Scientist: The binder covers a face of Methanosarcina lactoylglutathione lyase made of strands and neighbouring loops, with hydrophobic and charged side chains intermixed.

The target sequence is: MKVKYATIIVEDMDESIKFYTEVMGLEIDSQHNPQPGATITLLKGEGDAMIELIKNTENETGLFSVGMDVEDINTTVKELKSKGARITMEPIPITVGTLAFLEDPNGVKIALIQHH

Our starting minibinder, 72 residues forming three helices, is: SEEELEKLEEEAIELIKKAKNFNEAFFVLDAVFIEAREYGKFSDEELDRMFEKMFNFAKEYFKEKEKEKANQ

Backbone model:
Amino acid sequence: MKVKYATIIVEDMDESIKFYTEVMGLEIDSQHNPQPGATITLLKGEGDAMIELIKNTENETGLFSVGMDVEDINTTVKELKSKGARITMEPIPITVGTLAFLEDPNGVKIALIQHH
Amino acid sequence: SEEELEKLEEEAIELIKKAKNFNEAFFVLDAVFIEAREYGKFSDEELDRMFEKMFNFAKEYFKEKEKEKANQ
């Protein structure tokens, strides 16, 4: 299992980008503005994992979710369940991959992703 | 292709309907967006359009559910 990304809901996108680029030394990978009031910035460092910054007014600020790449999502979910994990959505194949969803003991949202 | 994008949008809407609330729905649609970007066959414009459709659907879907609860 590999950590793929962490998603942070931010209050001020420009201030957050400045912190992660100028203070932490990350680079902007991409930016998206899918609609007014919703902005997404993906940041990368030396490894493959990314920080995703999202500004919107619908969610509280802070750590929102973690995305994990898995090789075999059905086996992984069975193993996680046997160890007591709370699966919120069972593996569901979609056009671009297979996704499953769970929460950690703190309520942090976790996405499991098997690339097709 | 446009067929793949339309199918993905339909699949994402069905996932959103399985969410307990808007916060979980937003989590799910964001995960779909990131994976669709990684898939590598859609332009940024296509990805943004899909996100907009999913976000708007989720907002209205859970707004209607909240109204139903408040009226009970």

Colleague: Its second helix lies across the strands, flanked by the other two. All structures and binding effects here are a prediction model's presumably sensible guesses, not measurements. Each round changes binder residues in the incumbent, the best design so far, and is judged against it.

Scientist: What about methionine in place of Glu4, proline in place of Glu11, tyrosine in place of Lys18 and alanine in place of Glu38?

Colleague: Glu4 touches target Thr95, Glu11 hydrogen-bonds to it, Lys18 meets target Met89 and Ile92, and Glu38 pairs with target Lys4. The changes are expected to hurt. Those hydrogen bonds and the salt bridge disappear, and proline may also strain the first helix.

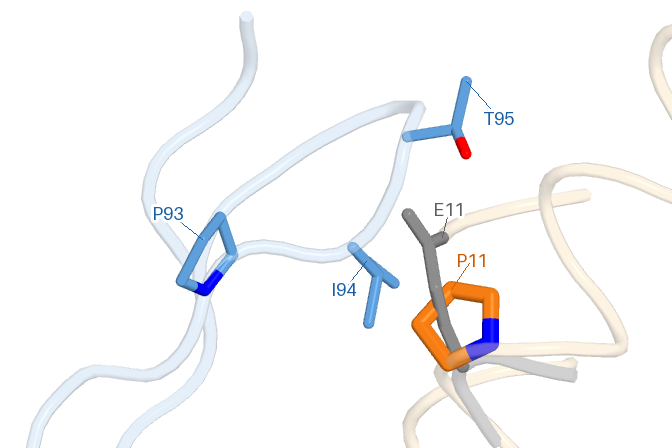
Proline (new, orange) in place of Glu11 (old, gray), beside target Pro93, Ile94 and Thr95 (blue). In every panel, a dashed line is a polar contact in that particular model; the text goes by what most predictions agree on, which may be fewer bonds.

Scientist: And tyrosine in place of Phe22, arginine in place of both Phe27 and Phe51, and leucine in place of Ala36?

Colleague: Phe27 nestles among target Phe64, Phe101 and Ala111; Phe22, Ala36 and Phe51 border target Glu58, Val96 and Ile40, respectively. The predicted effect is negative. New hydrogen bonds form, but Arg27 loses target Phe101, and its charge probably suits that hydrophobic patch poorly.

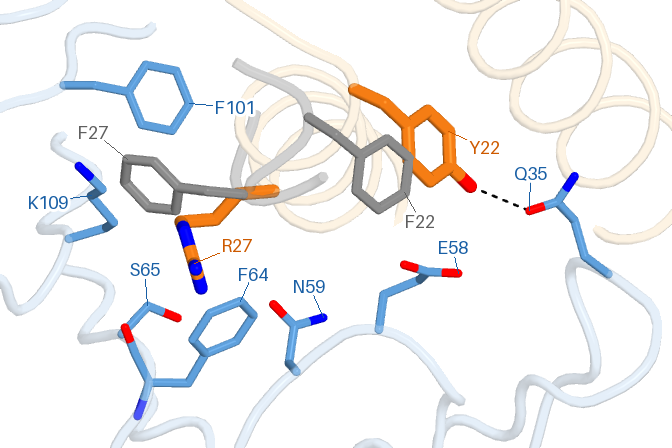
Arginine in place of Phe27 and tyrosine in place of Phe22, near target Gln35, Phe64 and Phe101.

Scientist: Lysine in place of both Phe26 and Glu38, leucine in place of Ala31, and serine in place of Asp44?

Colleague: Phe26 covers target Ile54 and Phe64, Glu38 pairs with target Lys4, Ala31 meets target Phe101, and Asp44 grazes target His32. This is predicted to diminish binding sharply. Both lysines find salt bridges and Leu31 reaches further, so lost aromatic packing or crowding may outweigh those gains.

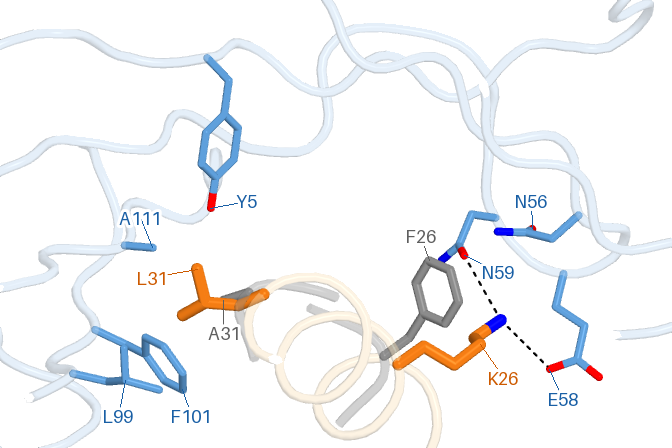
Leucine in place of Ala31 and lysine in place of Phe26, near target Glu58 and Phe101.

Scientist: How about tyrosine in place of Glu11 and asparagine in place of Phe26?

Colleague: The originals hold target Thr95 and the Ile54–Phe64 patch, respectively. Replacing them is expected to hurt. Tyr11 rests on target Pro93 and Ile94 without hydrogen bonds, and Asn26 leaves its patch; either loss could matter.

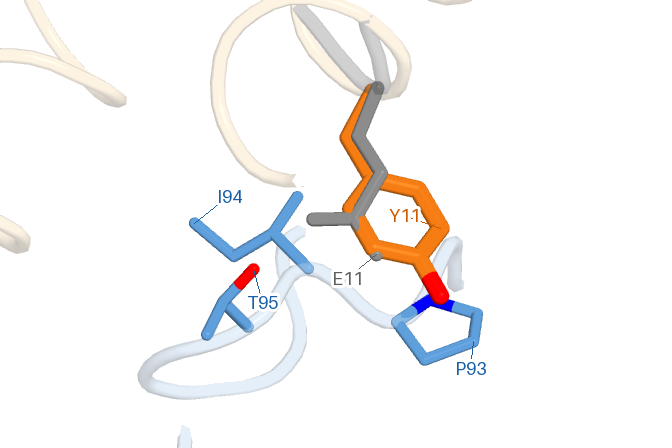
Tyrosine in place of Glu11, beside target Pro93, Ile94 and Thr95.

Scientist: Isoleucine in place of both Val28 and Phe33?

Colleague: Val28 touches target Met89 and Phe101, and Phe33 target His32 and Ile40. The pair is predicted to boost binding and enters the incumbent. Ile28 keeps the same partners, perhaps filling the space better. Ile33 loses steady contact, while binder Arg37 takes up target His32, possibly compensating.

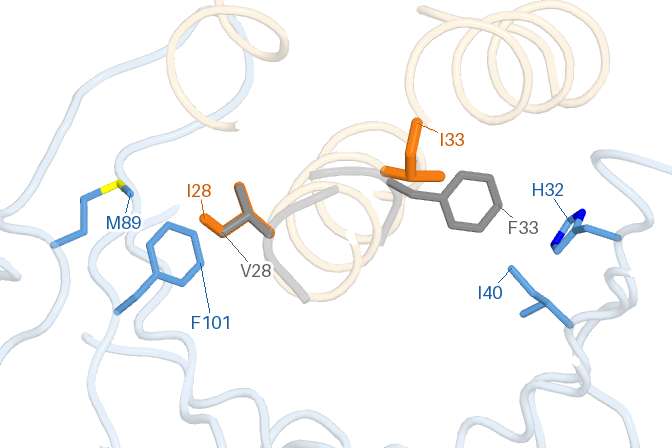
Isoleucine in place of Val28 and Phe33, near target His32, Ile40, Met89 and Phe101.

Scientist: Take valine in place of Glu11, isoleucine in place of Lys18, glutamine in place of Phe27 and serine in place of Glu35.

Colleague: Glu11 and Glu35 hydrogen-bond to target Thr95 and His115, Lys18 brushes target Met89, and Phe27 fills its patch. The predicted effect is negative. Gln27 bonds to target Ser65, probably too little return for the lost ring and both glutamates' hydrogen bonds.

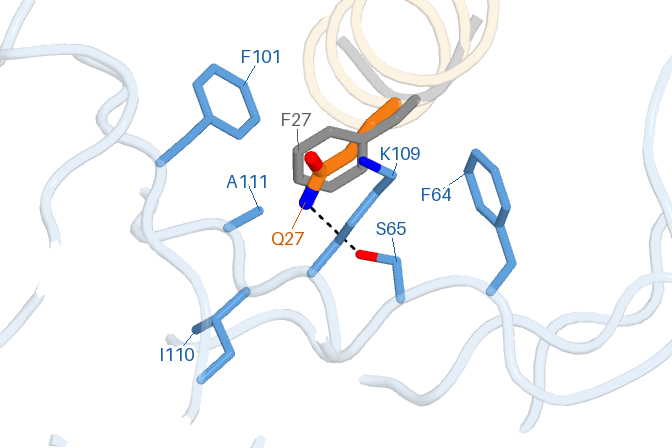
Glutamine in place of Phe27, among target Phe64, Ser65 and Phe101.

Scientist: Serine in place of Asp30 and glutamine in place of Asp48?

Colleague: Asp30 sits near the like-charged target Glu52, and Asp48 against target Pro34. This round is expected to hurt badly. No reliable bound arrangement emerges, so contacts cannot explain why removing an apparent repulsion fares this way.

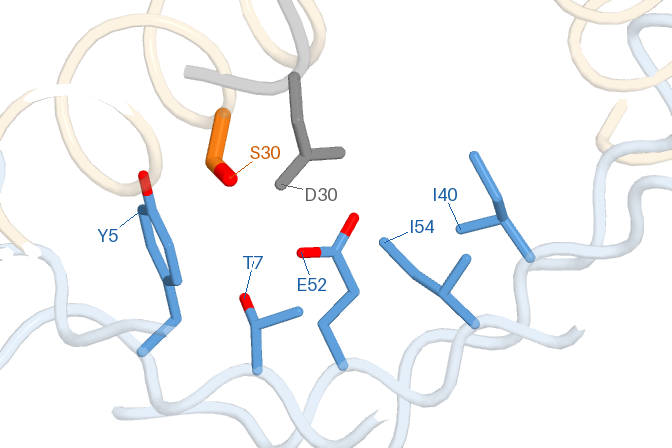
Serine in place of Asp30, overlaid on the incumbent's pose near target Thr7 and Glu52.

Scientist: What of aspartate in place of Glu11, leucine in place of both Phe22 and Phe27, and threonine in place of Val32?

Colleague: In that order, their target partners include Thr95, Glu58, Phe101 and Ile94. The set is predicted to diminish binding. Asp11 preserves the hydrogen bonds, but Leu27 loses target Ile110 and Ala111 and the other two loosen, suggesting a packing deficit.

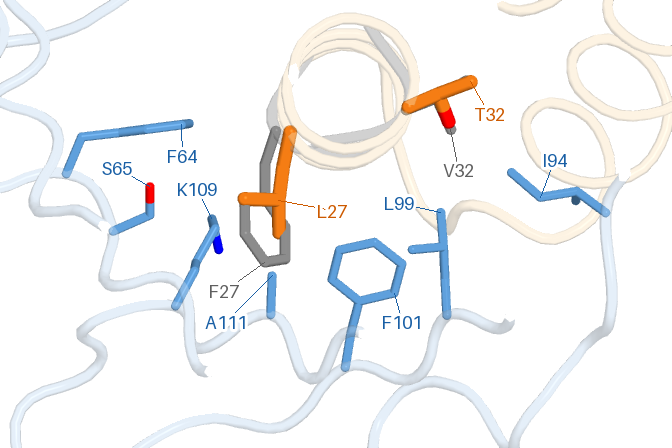
Leucine in place of Phe27 and threonine in place of Val32, near target Phe64, Ile94 and Phe101.

Scientist: Tyrosine in place of Val32, threonine in place of Ile34, isoleucine in place of Phe42 and glutamate in place of Asp44?

Colleague: Val32 and Ile34 contact target Ile94 and Tyr5; loop residue Phe42 and Asp44 skim target Val96 and His32. These changes are expected to hurt. Tyr32 adds target Leu99 and Glu44 bonds to target His32, but packing around target Val96 thins, a possible cause.

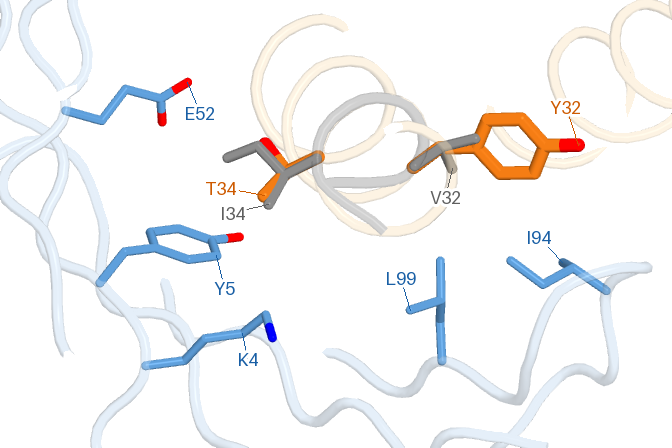
Tyrosine in place of Val32 and threonine in place of Ile34, near target Tyr5, Ile94 and Leu99.

Scientist: And lysine in place of Leu15, again with glutamate in place of Asp44?

Colleague: Leu15 leans on target Ile92, while Asp44 grazes target His32. The predicted effect is negative. Glu44 makes the same hydrogen bond, and Lys15 lies against target Met89 and Ile94, probably unwelcoming neighbours for a charge.

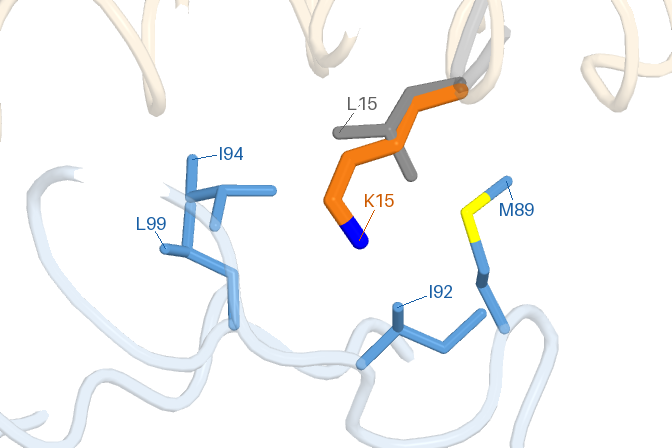
Lysine in place of Leu15, among target Met89, Ile92 and Ile94.

Scientist: Alanine in place of Glu35, serine in place of Glu52, aspartate in place of Asn56 and isoleucine in place of Phe62?

Colleague: Glu35 bonds to target His115, binder Glu52 and Asn56 border target Gln35, and Phe62 has no steady partner. Predicted binding is about the same, so the incumbent stays. Ala35 retains only target Ile113, perhaps offset by Ser52 and Asp56 hydrogen-bonding to target Gln35.

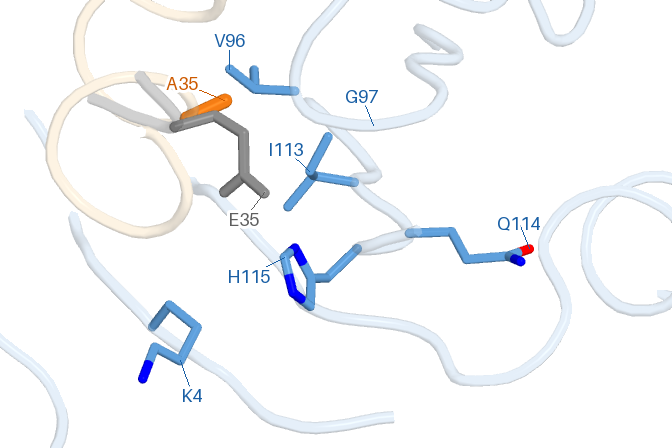
Alanine in place of Glu35, near target Val96, Ile113 and His115.

Scientist: Consider isoleucine in place of Phe27, leucine in place of Ile28, methionine in place of Val32 and lysine in place of Arg37.

Colleague: The first three cover target Phe64, Phe101, Met89 and Ile94; Arg37 bonds to target His32. This is predicted to diminish binding greatly. Ile27 reaches less of its patch, Lys37 lacks the hydrogen bond, and binder Phe51 loses its packing. Individually modest substitutions may add up to a poor fit.

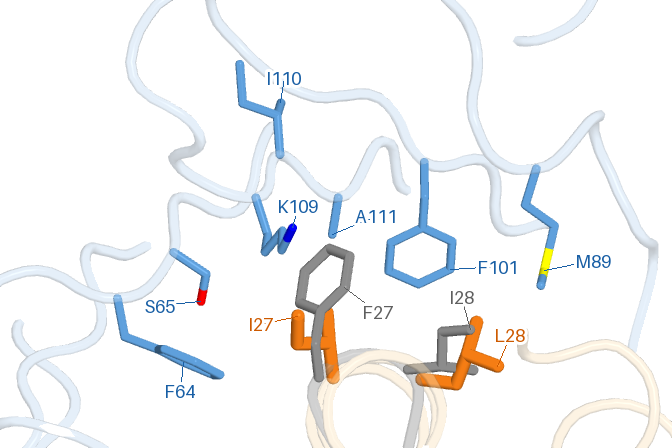
Isoleucine in place of Phe27 and leucine in place of Ile28, near target Phe64, Met89 and Phe101.

Scientist: Glutamine in place of Asn23, alanine in place of Glu24, leucine in place of Phe27 and tyrosine in place of Ala31?

Colleague: Asn23 brushes target Lys109, Glu24 neighbours target Glu103, and Phe27 and Ala31 share target Phe101. The combination is expected to hurt. Tyr31 gains broad packing and hydrogen bonds to target Ser65 and Gly67, but these may not repay Leu27's smaller footprint.

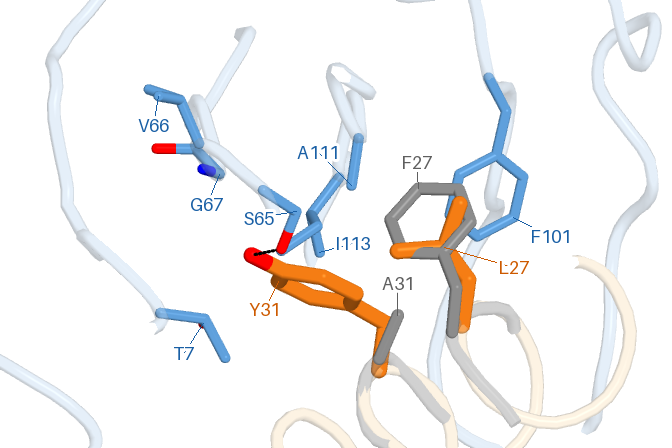
Tyrosine in place of Ala31 and leucine in place of Phe27, near target Ser65, Gly67 and Phe101.

Scientist: Tyrosine in place of Asp30 and aspartate in place of Ile34?

Colleague: Asp30 lies near target Glu52, and Ile34 on target Tyr5. Here the predicted effect is negative. Tyr30 reaches target Ile40 and Ile54, but Asp34 exchanges hydrophobic contact for a charge beside target Glu52, plausibly a costly trade.

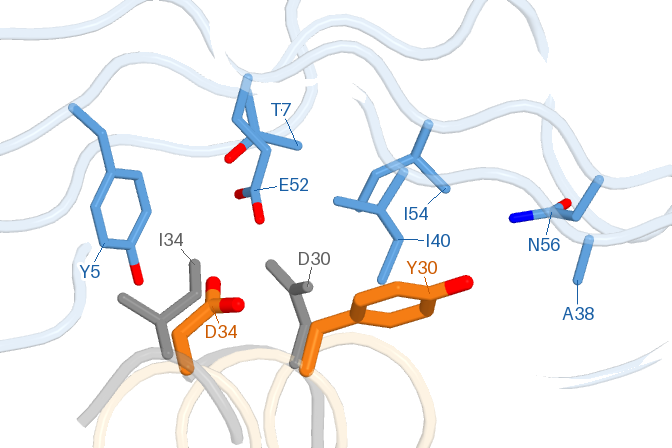
Tyrosine in place of Asp30 and aspartate in place of Ile34, near target Tyr5, Glu52 and Ile54.

Scientist: What about alanine in place of Lys18, serine in place of Asn23, valine in place of Ile34 and aspartate in place of Glu35?

Colleague: Lys18 and Asn23 skim target Met89 and Asn59; Ile34 and Glu35 engage target Tyr5 and His115. The predicted effect is neutral, and nothing carries forward. Val34 and Asp35 keep those partners, suggesting that shorter relatives suffice.

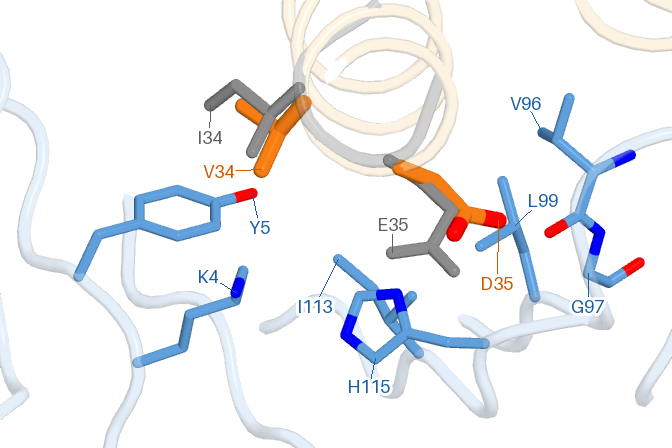
Aspartate in place of Glu35 and valine in place of Ile34, near target Tyr5, Gly97 and His115.

Scientist: Phenylalanine in place of Glu35 and aspartate in place of Glu38?

Colleague: These glutamates pair with target His115 and Lys4. Little difference in binding is expected, so the incumbent stands. Asp38 keeps the salt bridge, while Phe35's packing against target Tyr5, Leu99 and Ile113 may replace the lost hydrogen bond.

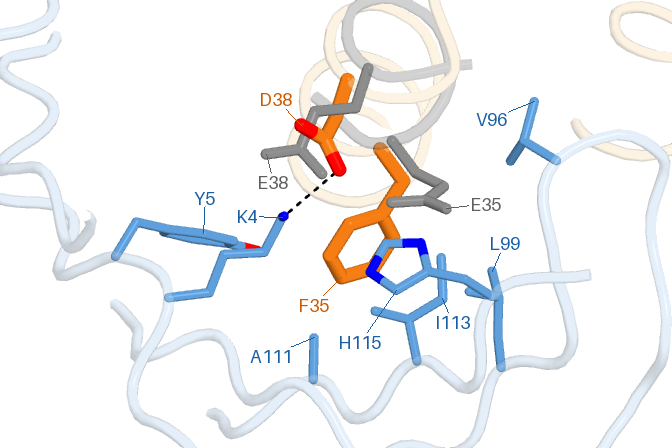
Phenylalanine in place of Glu35 and aspartate in place of Glu38, near target Lys4, Tyr5 and Ile113.

Scientist: Tryptophan in place of Ile33, serine in place of both Tyr39 and Glu52, and leucine in place of Phe55?

Colleague: Ile33 lacks a steady partner, Tyr39 covers target Thr95 and Val96, and binder Glu52 and Phe55 touch target Gln35. This is expected to help, and becomes the incumbent. Trp33 spans target His32, Ile40 and Leu42, Ser39 keeps target Val96, Ser52 bonds to target Gln35, and Leu55 makes only glancing contact. The large ring plausibly covers surface that isoleucine misses, though no round isolates it.

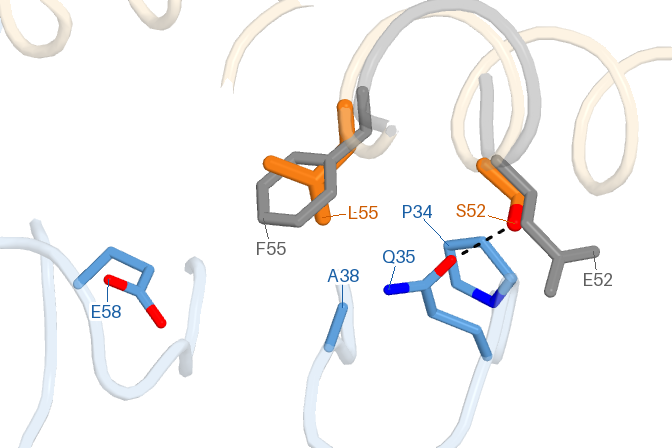
Serine in place of Glu52 and leucine in place of Phe55, near target Pro34, Gln35 and Ala38.

Scientist: Arginine in place of Lys18 and tryptophan in place of Phe22?

Colleague: Lys18 grazes target Ile92, and Phe22 rests on target Glu58. Predicted binding is essentially unchanged, and neither change is kept. Trp22 adds a hydrogen bond to that glutamate's backbone, perhaps too peripheral to matter, and Arg18 remains loosely engaged.

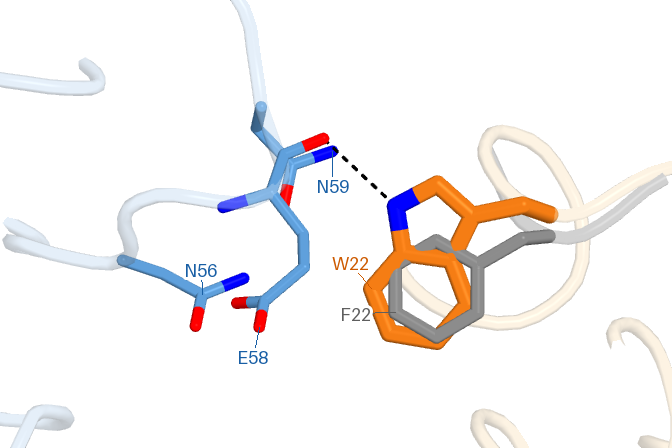
Tryptophan in place of Phe22, beside target Asn56, Glu58 and Asn59.

Scientist: Which design comes out best?

Colleague: The one carrying Ile28, Trp33, Ser39, Ser52 and Leu55, together predicted to boost binding over the start, with a confidently modelled interface: SEEELEKLEEEAIELIKKAKNFNEAFFILDAVWIEARESGKFSDEELDRMFSKMLNFAKEYFKEKEKEKANQ

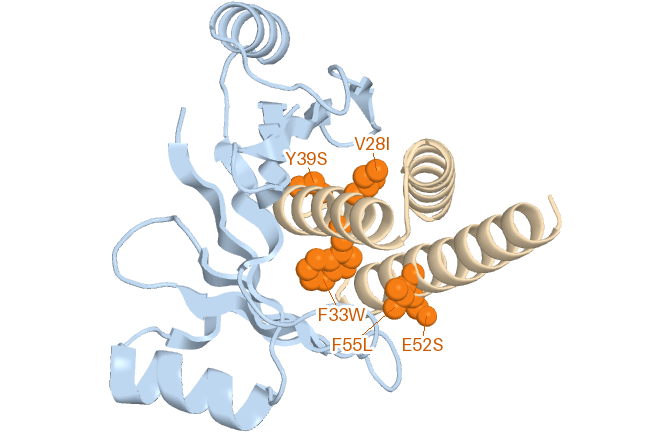
The final complex, with the target pale blue, the binder pale orange and side chains differing from the start as orange spheres.

Scientist: So what does this target want from a binder?

Colleague: The predictions favor a second helix with aromatic anchors: Phe27 against target Phe64 and Phe101, Phe26 against target Ile54, and Trp33 over target Ile40 and Leu42. Around them belong compact hydrophobic residues: Ile28, Ala31, Val32, and isoleucine or valine at 34. On the flanks, they favor Leu15 against target Ile92, an acid at binder position 11 bonding to target Thr95, and another at 38 near target Lys4. Binder positions 18 and 35 look tolerant.

Because the changes come in groups, these assignments are inferences. Still, the predictions argue against shrinking the aromatic anchors, putting charge against hydrophobic patches, or replacing Asp30 merely because a like charge sits nearby.